# Shaping a minibinder against dihydroneopterin aldolase

The starting design is a helical, 93-residue minibinder set against a largely loop-built surface of 7,8-dihydroneopterin aldolase from Eisenbacteria bacterium. All structures and binding effects here are calculated, and only experiments could confirm them.

Target sequence: MDRMSLVNMVLFPRLGVTEWEKEGVNKVALDLDLYLDMEAAAREDRMSATVDYSEVYTRVQEVSKVRKYHLIESLTHDIVQTVFESFPQVVRVVARLRKKNLPFDANLDHVEVSLDRSR

Starting binder: MSLVDQIMELFPNYSEDLIQELINVLRSWGLKDLDIYYMVKGLLEILKEAKEEGGYEGNEDADKRLKYLFKQFELTDEQSKKAYNLGKKIVDS

The two are predicted to dock like this:
Amino acid sequence: MDRMSLVNMVLFPRLGVTEWEKEGVNKVALDLDLYLDMEAAAREDRMSATVDYSEVYTRVQEVSKVRKYHLIESLTHDIVQTVFESFPQVVRVVARLRKKNLPFDANLDHVEVSLDRSR
Amino acid sequence: MSLVDQIMELFPNYSEDLIQELINVLRSWGLKDLDIYYMVKGLLEILKEAKEEGGYEGNEDADKRLKYLFKQFELTDEQSKKAYNLGKKIVDS
Repeated sequence: MDRMSLVNMVLFPRLGVTEWEKEGVNKVALDLDLYLDMEAAAREDRMSATVDYSEVYTRVQEVSKVRKYHLIESLTHDIVQTVFESFPQVVRVVARLRKKNLPFDANLDHVEVSLDRSR
Repeated sequence: MSLVDQIMELFPNYSEDLIQELINVLRSWGLKDLDIYYMVKGLLEILKEAKEEGGYEGNEDADKRLKYLFKQFELTDEQSKKAYNLGKKIVDS
């Protein structure tokens, strides 16, 4: 299955368990793998036969801003859902969301959530 | 629209020149414009609230929020001090 990936997309959602976390700046990074048949677009050099990655970027940025999230899982879920709703050609999405800055002292590089969903 | 213009929309009463100075310093450290936008926004919001609450000295809430902010952008202690001082200069101007 052919794949288009948006790698290391930086988002600033309202995210966290406590109110000061939600009100503050929360930097996360997203890898987004979009699975679709690219045969027609590749052969015909035609934009309408593929997914516009700039539109994907815009829609994902919007989802991260529209509400407060307690869980990175919930933000990641909403990202996957908006891709399926907005881009009918996409048959499977893998979304990996990373948060490096934790609200507690931790000896790890980041927390990552990975959701893998098919239509 | 320029990055300084986007930040001025959030803080129209602060000095454009001082905000541009902060932007330039952050760029010199390798931060990208999206990071700079959110770091400056967070910094100035925290300091504005701290000033309204009676100032910066001994303000544990502001200190905690600033540490969380700077850590997200992986600033060194020296970089954090410089950003903090420029932020105060902006808010106090």

From the binder's third helix, Leu34 and Tyr38 rest on target Phe12, while Asp35 forms a salt bridge with Lys27. The fourth helix sets Lys64 and Tyr68 against target Trp20, Leu69 against Val25, and Tyr68, Lys71 and Gln72 against Asn101. In the following loop, Phe73 covers target Phe12 and Val25, and Glu74 pairs with Lys100.

Each step mutates the binder and is compared with the current lead, initially this design.

## Step 1

What does p.Asp35Arg do in the third helix?

Prediction: It underperforms the starting design by a wide margin in silico, with no reliable placement on the target. Aspartate pairs with target Lys27, so arginine probably turns an attraction into a repulsion.

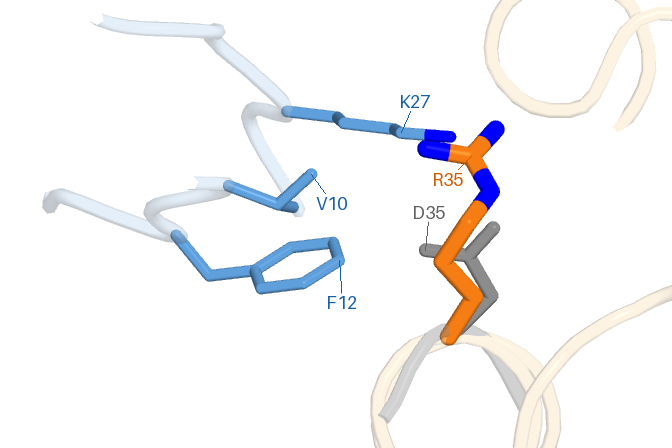
Mutation p.Asp35Arg overlaid on the earlier pose near target Phe12 and Lys27, with the old side chain gray, the new one orange and target residues blue. Each close-up shows one of several predicted models, with close polar atoms joined by dashes; only those that persist from model to model count as bonds in the text.

## Step 2

How does p.Lys71Asp fare in the fourth helix?

Prediction: The two designs perform about equally, and the mutation is not kept. Lysine lies against target Asn101, which the shorter aspartate only grazes. New packing of binder Phe73 on Lys27 and Glu74 on Lys100 may compensate.

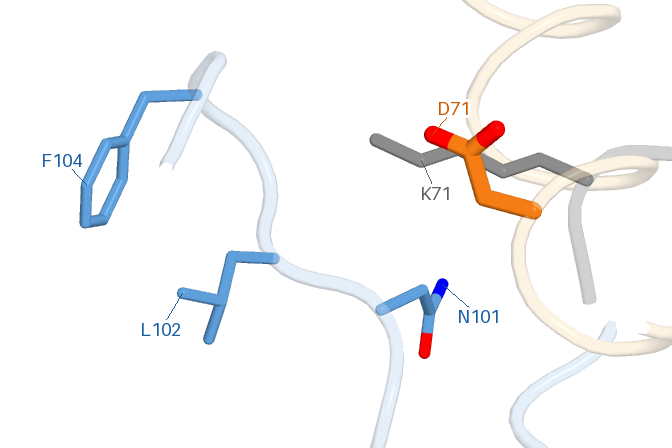
Mutation p.Lys71Asp beside target Asn101, Leu102 and Phe104.

## Step 3

What follows from p.Gln72Met, one position along?

Prediction: The result is a tie, leaving the current lead in place. Glutamine hydrogen-bonds to the backbone of target Val25 and Lys27. Methionine gives up those bonds but packs against both residues, as well as Asn26 and Asn101, which may offset the loss. Binder Tyr68 also switches a hydrogen bond from target Asn26 to Glu21.

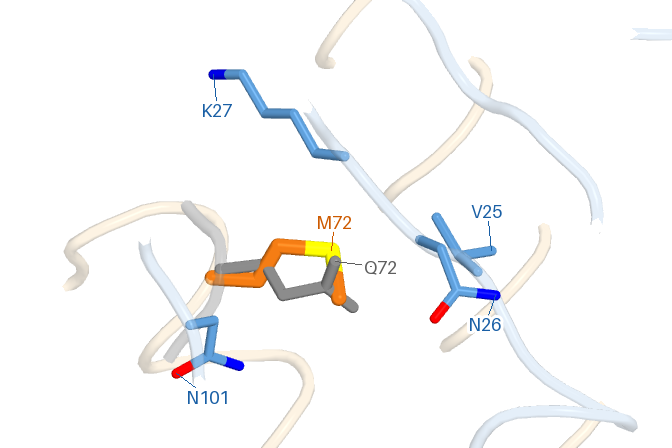
Mutation p.Gln72Met among target Val25, Asn26, Lys27 and Asn101.

## Step 4

What is the effect of p.Phe73Leu in the loop after the fourth helix?

Prediction: This variant underperforms severely in silico, and its position on the target becomes uncertain. Phenylalanine spans target Phe12 and Val25. Leucine is also hydrophobic, but may lack the reach and flat face that this patch needs.

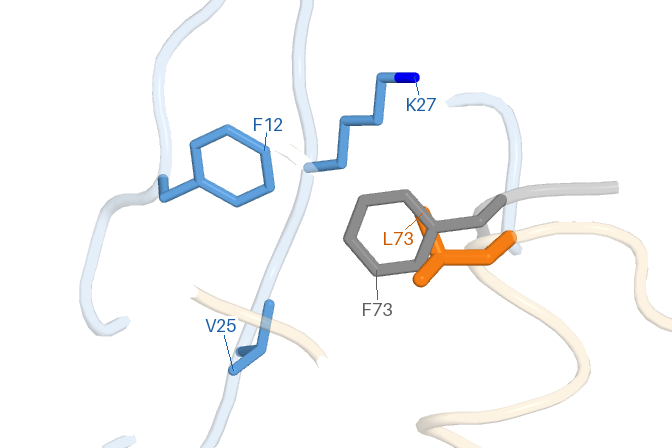
Mutation p.Phe73Leu near target Phe12, Val25 and Lys27.

## Step 5

How does p.Gln72Asn compare?

Prediction: It outperforms the starting design in silico and becomes the current lead. The shorter amide keeps the hydrogen bonds to the backbone of target Val25 and Lys27 and adds one to Asn101, plausibly tying the two target loops to the binder more snugly. Nearby, binder Lys67 gains a salt bridge with Asp105, and Lys71 a hydrogen bond to the Leu102 backbone.

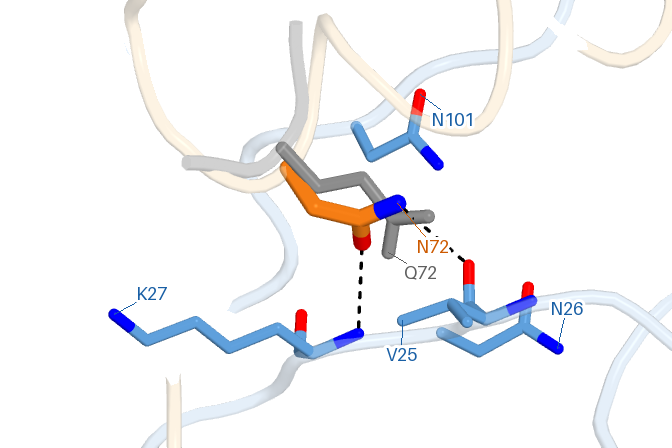
Mutation p.Gln72Asn with target Val25, Asn26, Lys27 and Asn101.

## Step 6

What happens when p.Tyr38Leu, p.Asn72Lys and p.Phe73Gln come together?

Prediction: The combination falls far behind the current lead, without a dependable binding mode. It removes both aromatic rings lying on target Phe12 and replaces the hydrogen-bonding Asn72 with a positive charge near target Lys27. Any of these could hurt, and their shares cannot be separated.

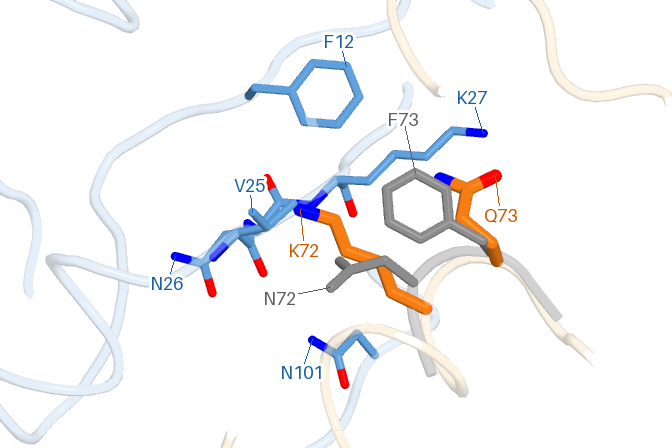
Mutations p.Asn72Lys and p.Phe73Gln overlaid on the earlier pose near target Phe12, Val25, Lys27 and Asn101.

## Step 7

What does p.Tyr38Thr do on its own?

Prediction: It underperforms in silico, and the modelled complex is unreliable. Tyrosine reaches from the third helix to target Phe12, and the small threonine probably leaves that ring less well covered.

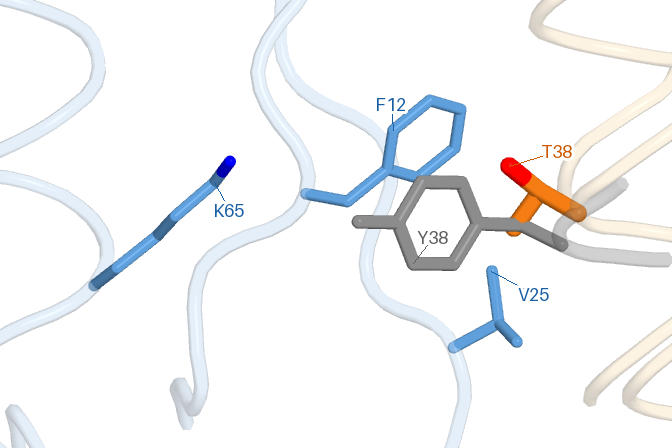
Mutation p.Tyr38Thr near target Phe12 and Val25.

## Step 8

And p.Gly42Tyr, a turn further along that helix?

Prediction: The current lead greatly outperforms this variant in silico, and no convincing arrangement on the target emerges. Glycine just brushes target Val25. Its lack of a side chain may be what lets the helix approach, leaving too little room for a ring.

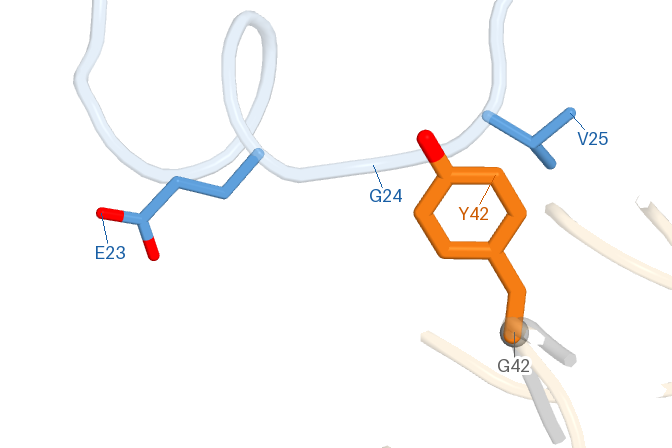
Mutation p.Gly42Tyr beside target Glu23, Gly24 and Val25.

## Step 9

How does p.Lys71Asp fare with Asn72 beside it?

Prediction: Here it outperforms the current lead in silico and is carried forward. Aspartate still lies against target Asn101 but loses lysine's hydrogen bonds to the Leu102 and Phe104 backbone. Binder Tyr68 gains packing on Leu102, and Glu74 on Lys100, which may outweigh that loss. The contrast with step 2 suggests that this mutation's value depends on its neighbor.

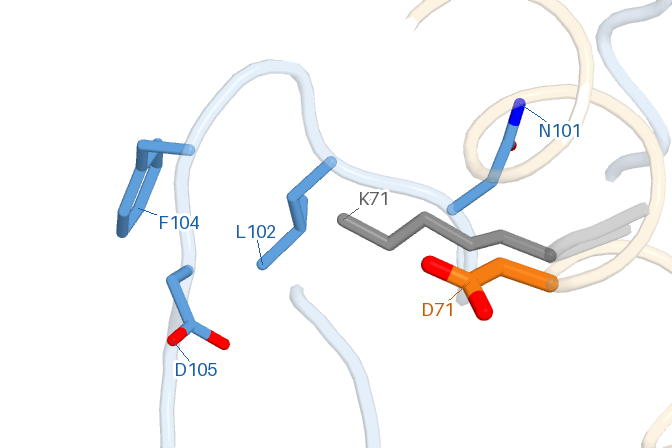
Mutation p.Lys71Asp near target Asn101, Leu102, Phe104 and Asp105.

## Step 10

What comes of combining p.Lys32Arg, p.Asp71Lys and p.Asn72Gln?

Prediction: The set underperforms heavily in silico. Loop position 32 makes no lasting target contact with either residue. Lys71 comes away from target Asn101, and Gln72 keeps the backbone bonds but lacks the hydrogen bond to Asn101. Binder Tyr68 also loses packing on Glu21 and Asn26. Undoing steps 5 and 9 is the likely cause, though no mutation is isolated.

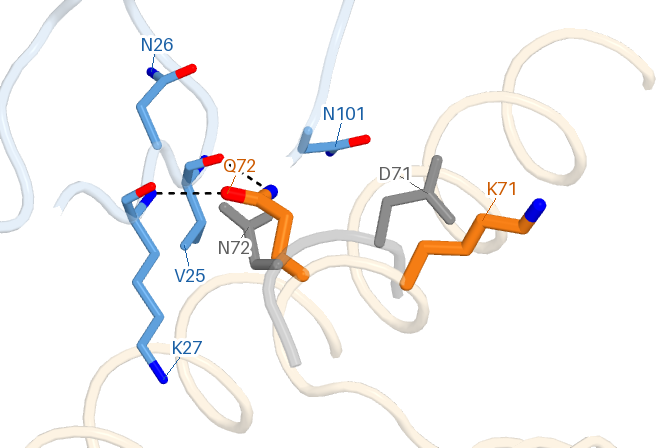
Mutations p.Asn72Gln and p.Asp71Lys with target Val25, Asn26, Lys27 and Asn101.

## Step 11

What does p.Tyr68Glu do in the fourth helix?

Prediction: Performance drops sharply, and the binder has no well-defined seat. Tyrosine packs against target Trp20, Glu21, Asn26, Asn101, Leu102 and Pro103, and hydrogen-bonds to Asn26 and Lys99. Glutamate probably cannot fill this pocket, and would bring negative charge close to Glu21.

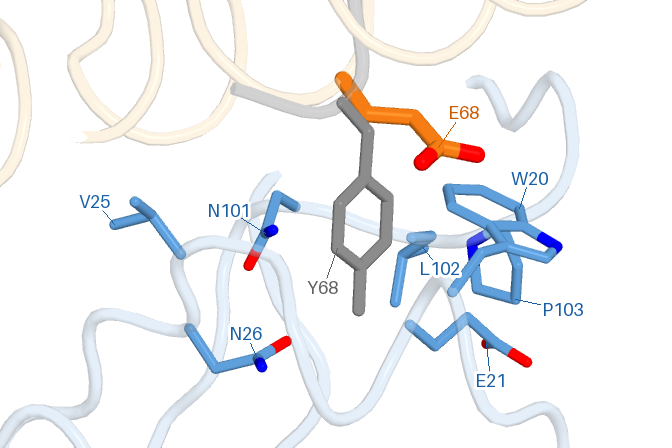
Mutation p.Tyr68Glu overlaid on the earlier pose among target Trp20, Glu21, Asn26, Asn101 and Pro103.

## Step 12

How does p.Tyr68Trp do at the same position?

Prediction: It underperforms the current lead in silico by a large margin. Tryptophan keeps most of the packing and bonds to the target Val25 backbone, but loses the hydrogen bonds to Asn26 and Lys99. Binder Asn72 also loses its bond to Asn101. The pocket seems to need tyrosine's particular shape and hydroxyl.

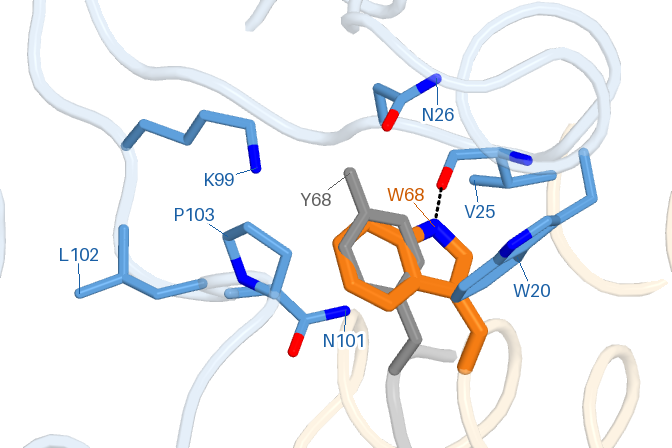
Mutation p.Tyr68Trp among target Trp20, Val25, Asn26, Lys99 and Asn101.

## Step 13

What is the result of p.Glu74Asp in the loop?

Prediction: The shorter acid outperforms glutamate in silico and joins the current lead. Both pack against target Lys100 and form a salt bridge with it, so the contacts do not explain the gain. Aspartate's lower flexibility might help.

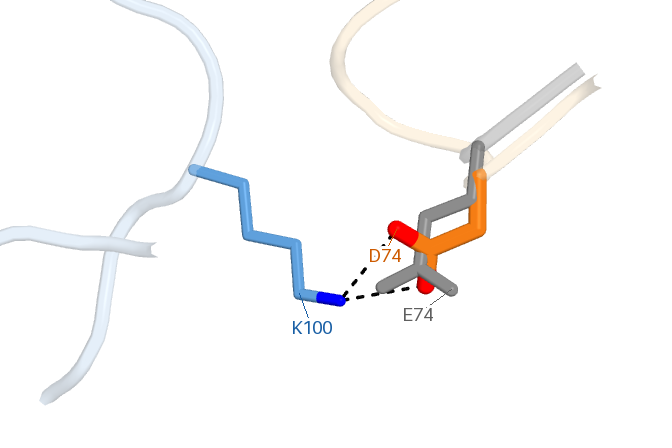
Mutation p.Glu74Asp facing target Lys100.

## Step 14

How do p.Val4Ile, p.Leu31Met and p.Leu34Glu perform as a group?

Prediction: Together they outperform the current lead in silico, and all three are kept. Position 4 in the first helix and position 31 in a loop make no persistent target contact, before or after. Glu34 lies on target Phe12 as leucine does. The contacts reveal neither a reason nor which mutation matters.

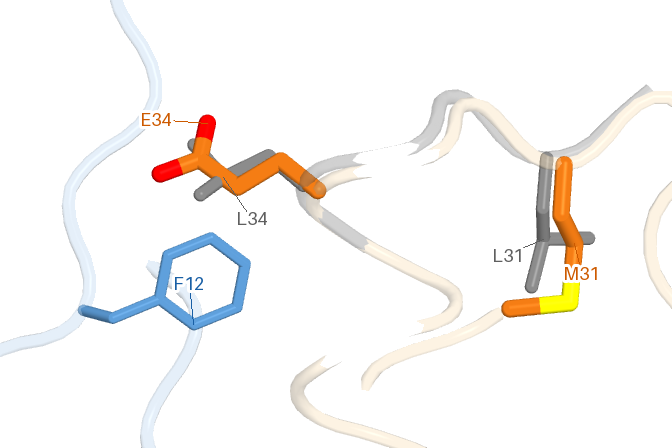
Mutations p.Leu34Glu and p.Leu31Met, shown with target Phe12.

## Step 15

What about p.Leu18Lys in the second helix?

Prediction: It runs level with the current lead and is not adopted. Neither side chain steadily touches the target, which may explain why the added charge matters little.

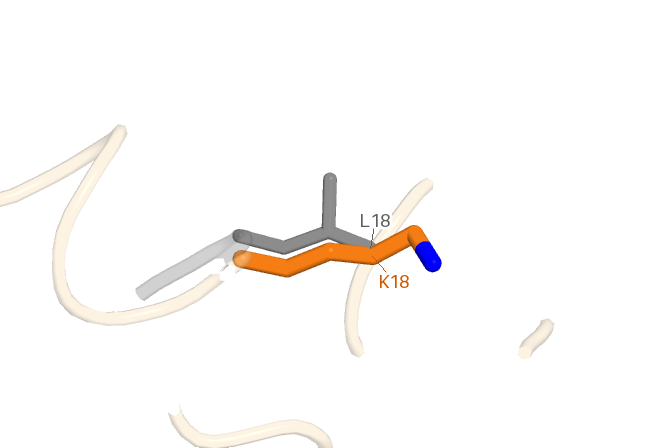
Mutation p.Leu18Lys, with no target residue near enough to draw.

## Step 16

What does p.Glu16Arg change in that helix?

Prediction: Performance is essentially unchanged, so Glu16 stays. Both residues sit clear of the target, and this charge reversal, unlike that in step 1, breaks no salt bridge across the interface.

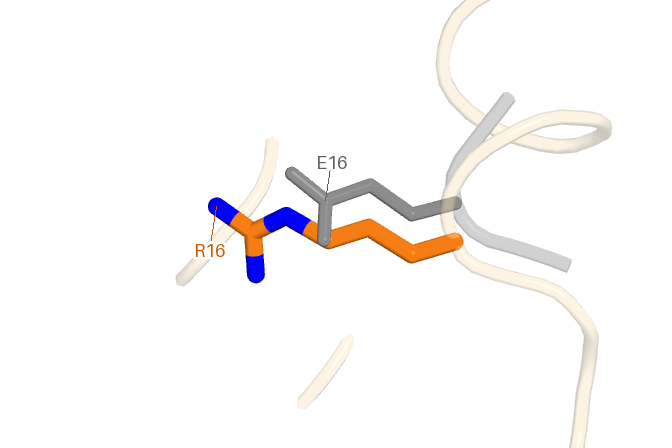
Mutation p.Glu16Arg, with no target residue within drawing range.

## Step 17

What happens with p.Glu34Leu, p.Asp71Lys and p.Asp74Glu together?

Prediction: The trio markedly underperforms in silico and is dropped. Leu34 still rests on target Phe12, which binder Phe73 now also touches. Lys71 trades packing on Asn101 for hydrogen bonds to the Leu102 and Phe104 backbone, while Glu74 keeps its salt bridge with Lys100 but loses the packing. The result agrees with steps 9 and 13, without showing each mutation's share.

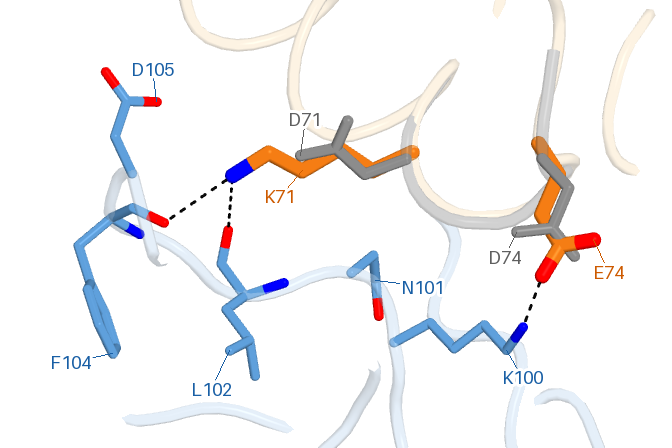
Mutations p.Asp71Lys and p.Asp74Glu near target Lys100, Asn101, Leu102 and Phe104.

## What this target wants from a binder

The best design comes from step 14 and far outperforms the start in silico, with a confidently modelled interface. It carries p.Val4Ile, p.Leu31Met, p.Leu34Glu, p.Lys71Asp, p.Gln72Asn and p.Glu74Asp.

Final binder: MSLIDQIMELFPNYSEDLIQELINVLRSWGMKDEDIYYMVKGLLEILKEAKEEGGYEGNEDADKRLKYLFDNFDLTDEQSKKAYNLGKKIVDS

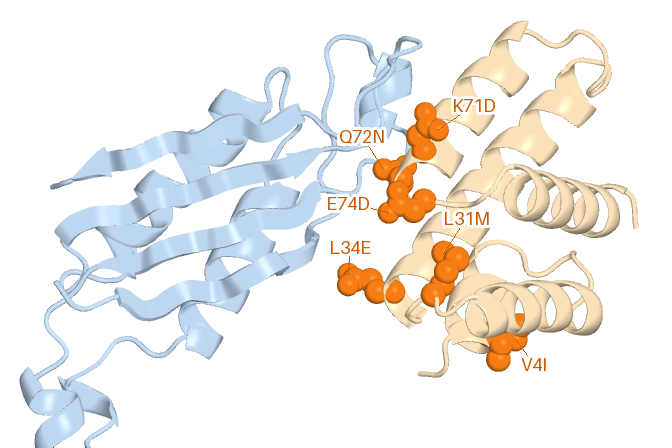
The final complex, with the target pale blue, the binder pale orange and side chains that differ from the start as orange spheres.

The predictions favor an aromatic core on the binder: Tyr68 in the pocket by target Trp20, Asn26 and Lys99, Tyr38 on Phe12 and Val25, and Phe73 on Val25 and Lys27. Around it they favor short polar side chains. Asn72 links the target's Val25 and Lys27 backbone to Asn101, Asp71 helps when Asn72 is present, and Asp35 and Asp74 meet target Lys27 and Lys100. Glu34 is supported only as part of a group, while positions 16 and 18 tolerate the changes tried.

The predictions argue against shrinking the binder's interface aromatics, exchanging Tyr68 even for a larger ring, adding bulk at Gly42, or placing a positive charge at position 35 opposite target Lys27.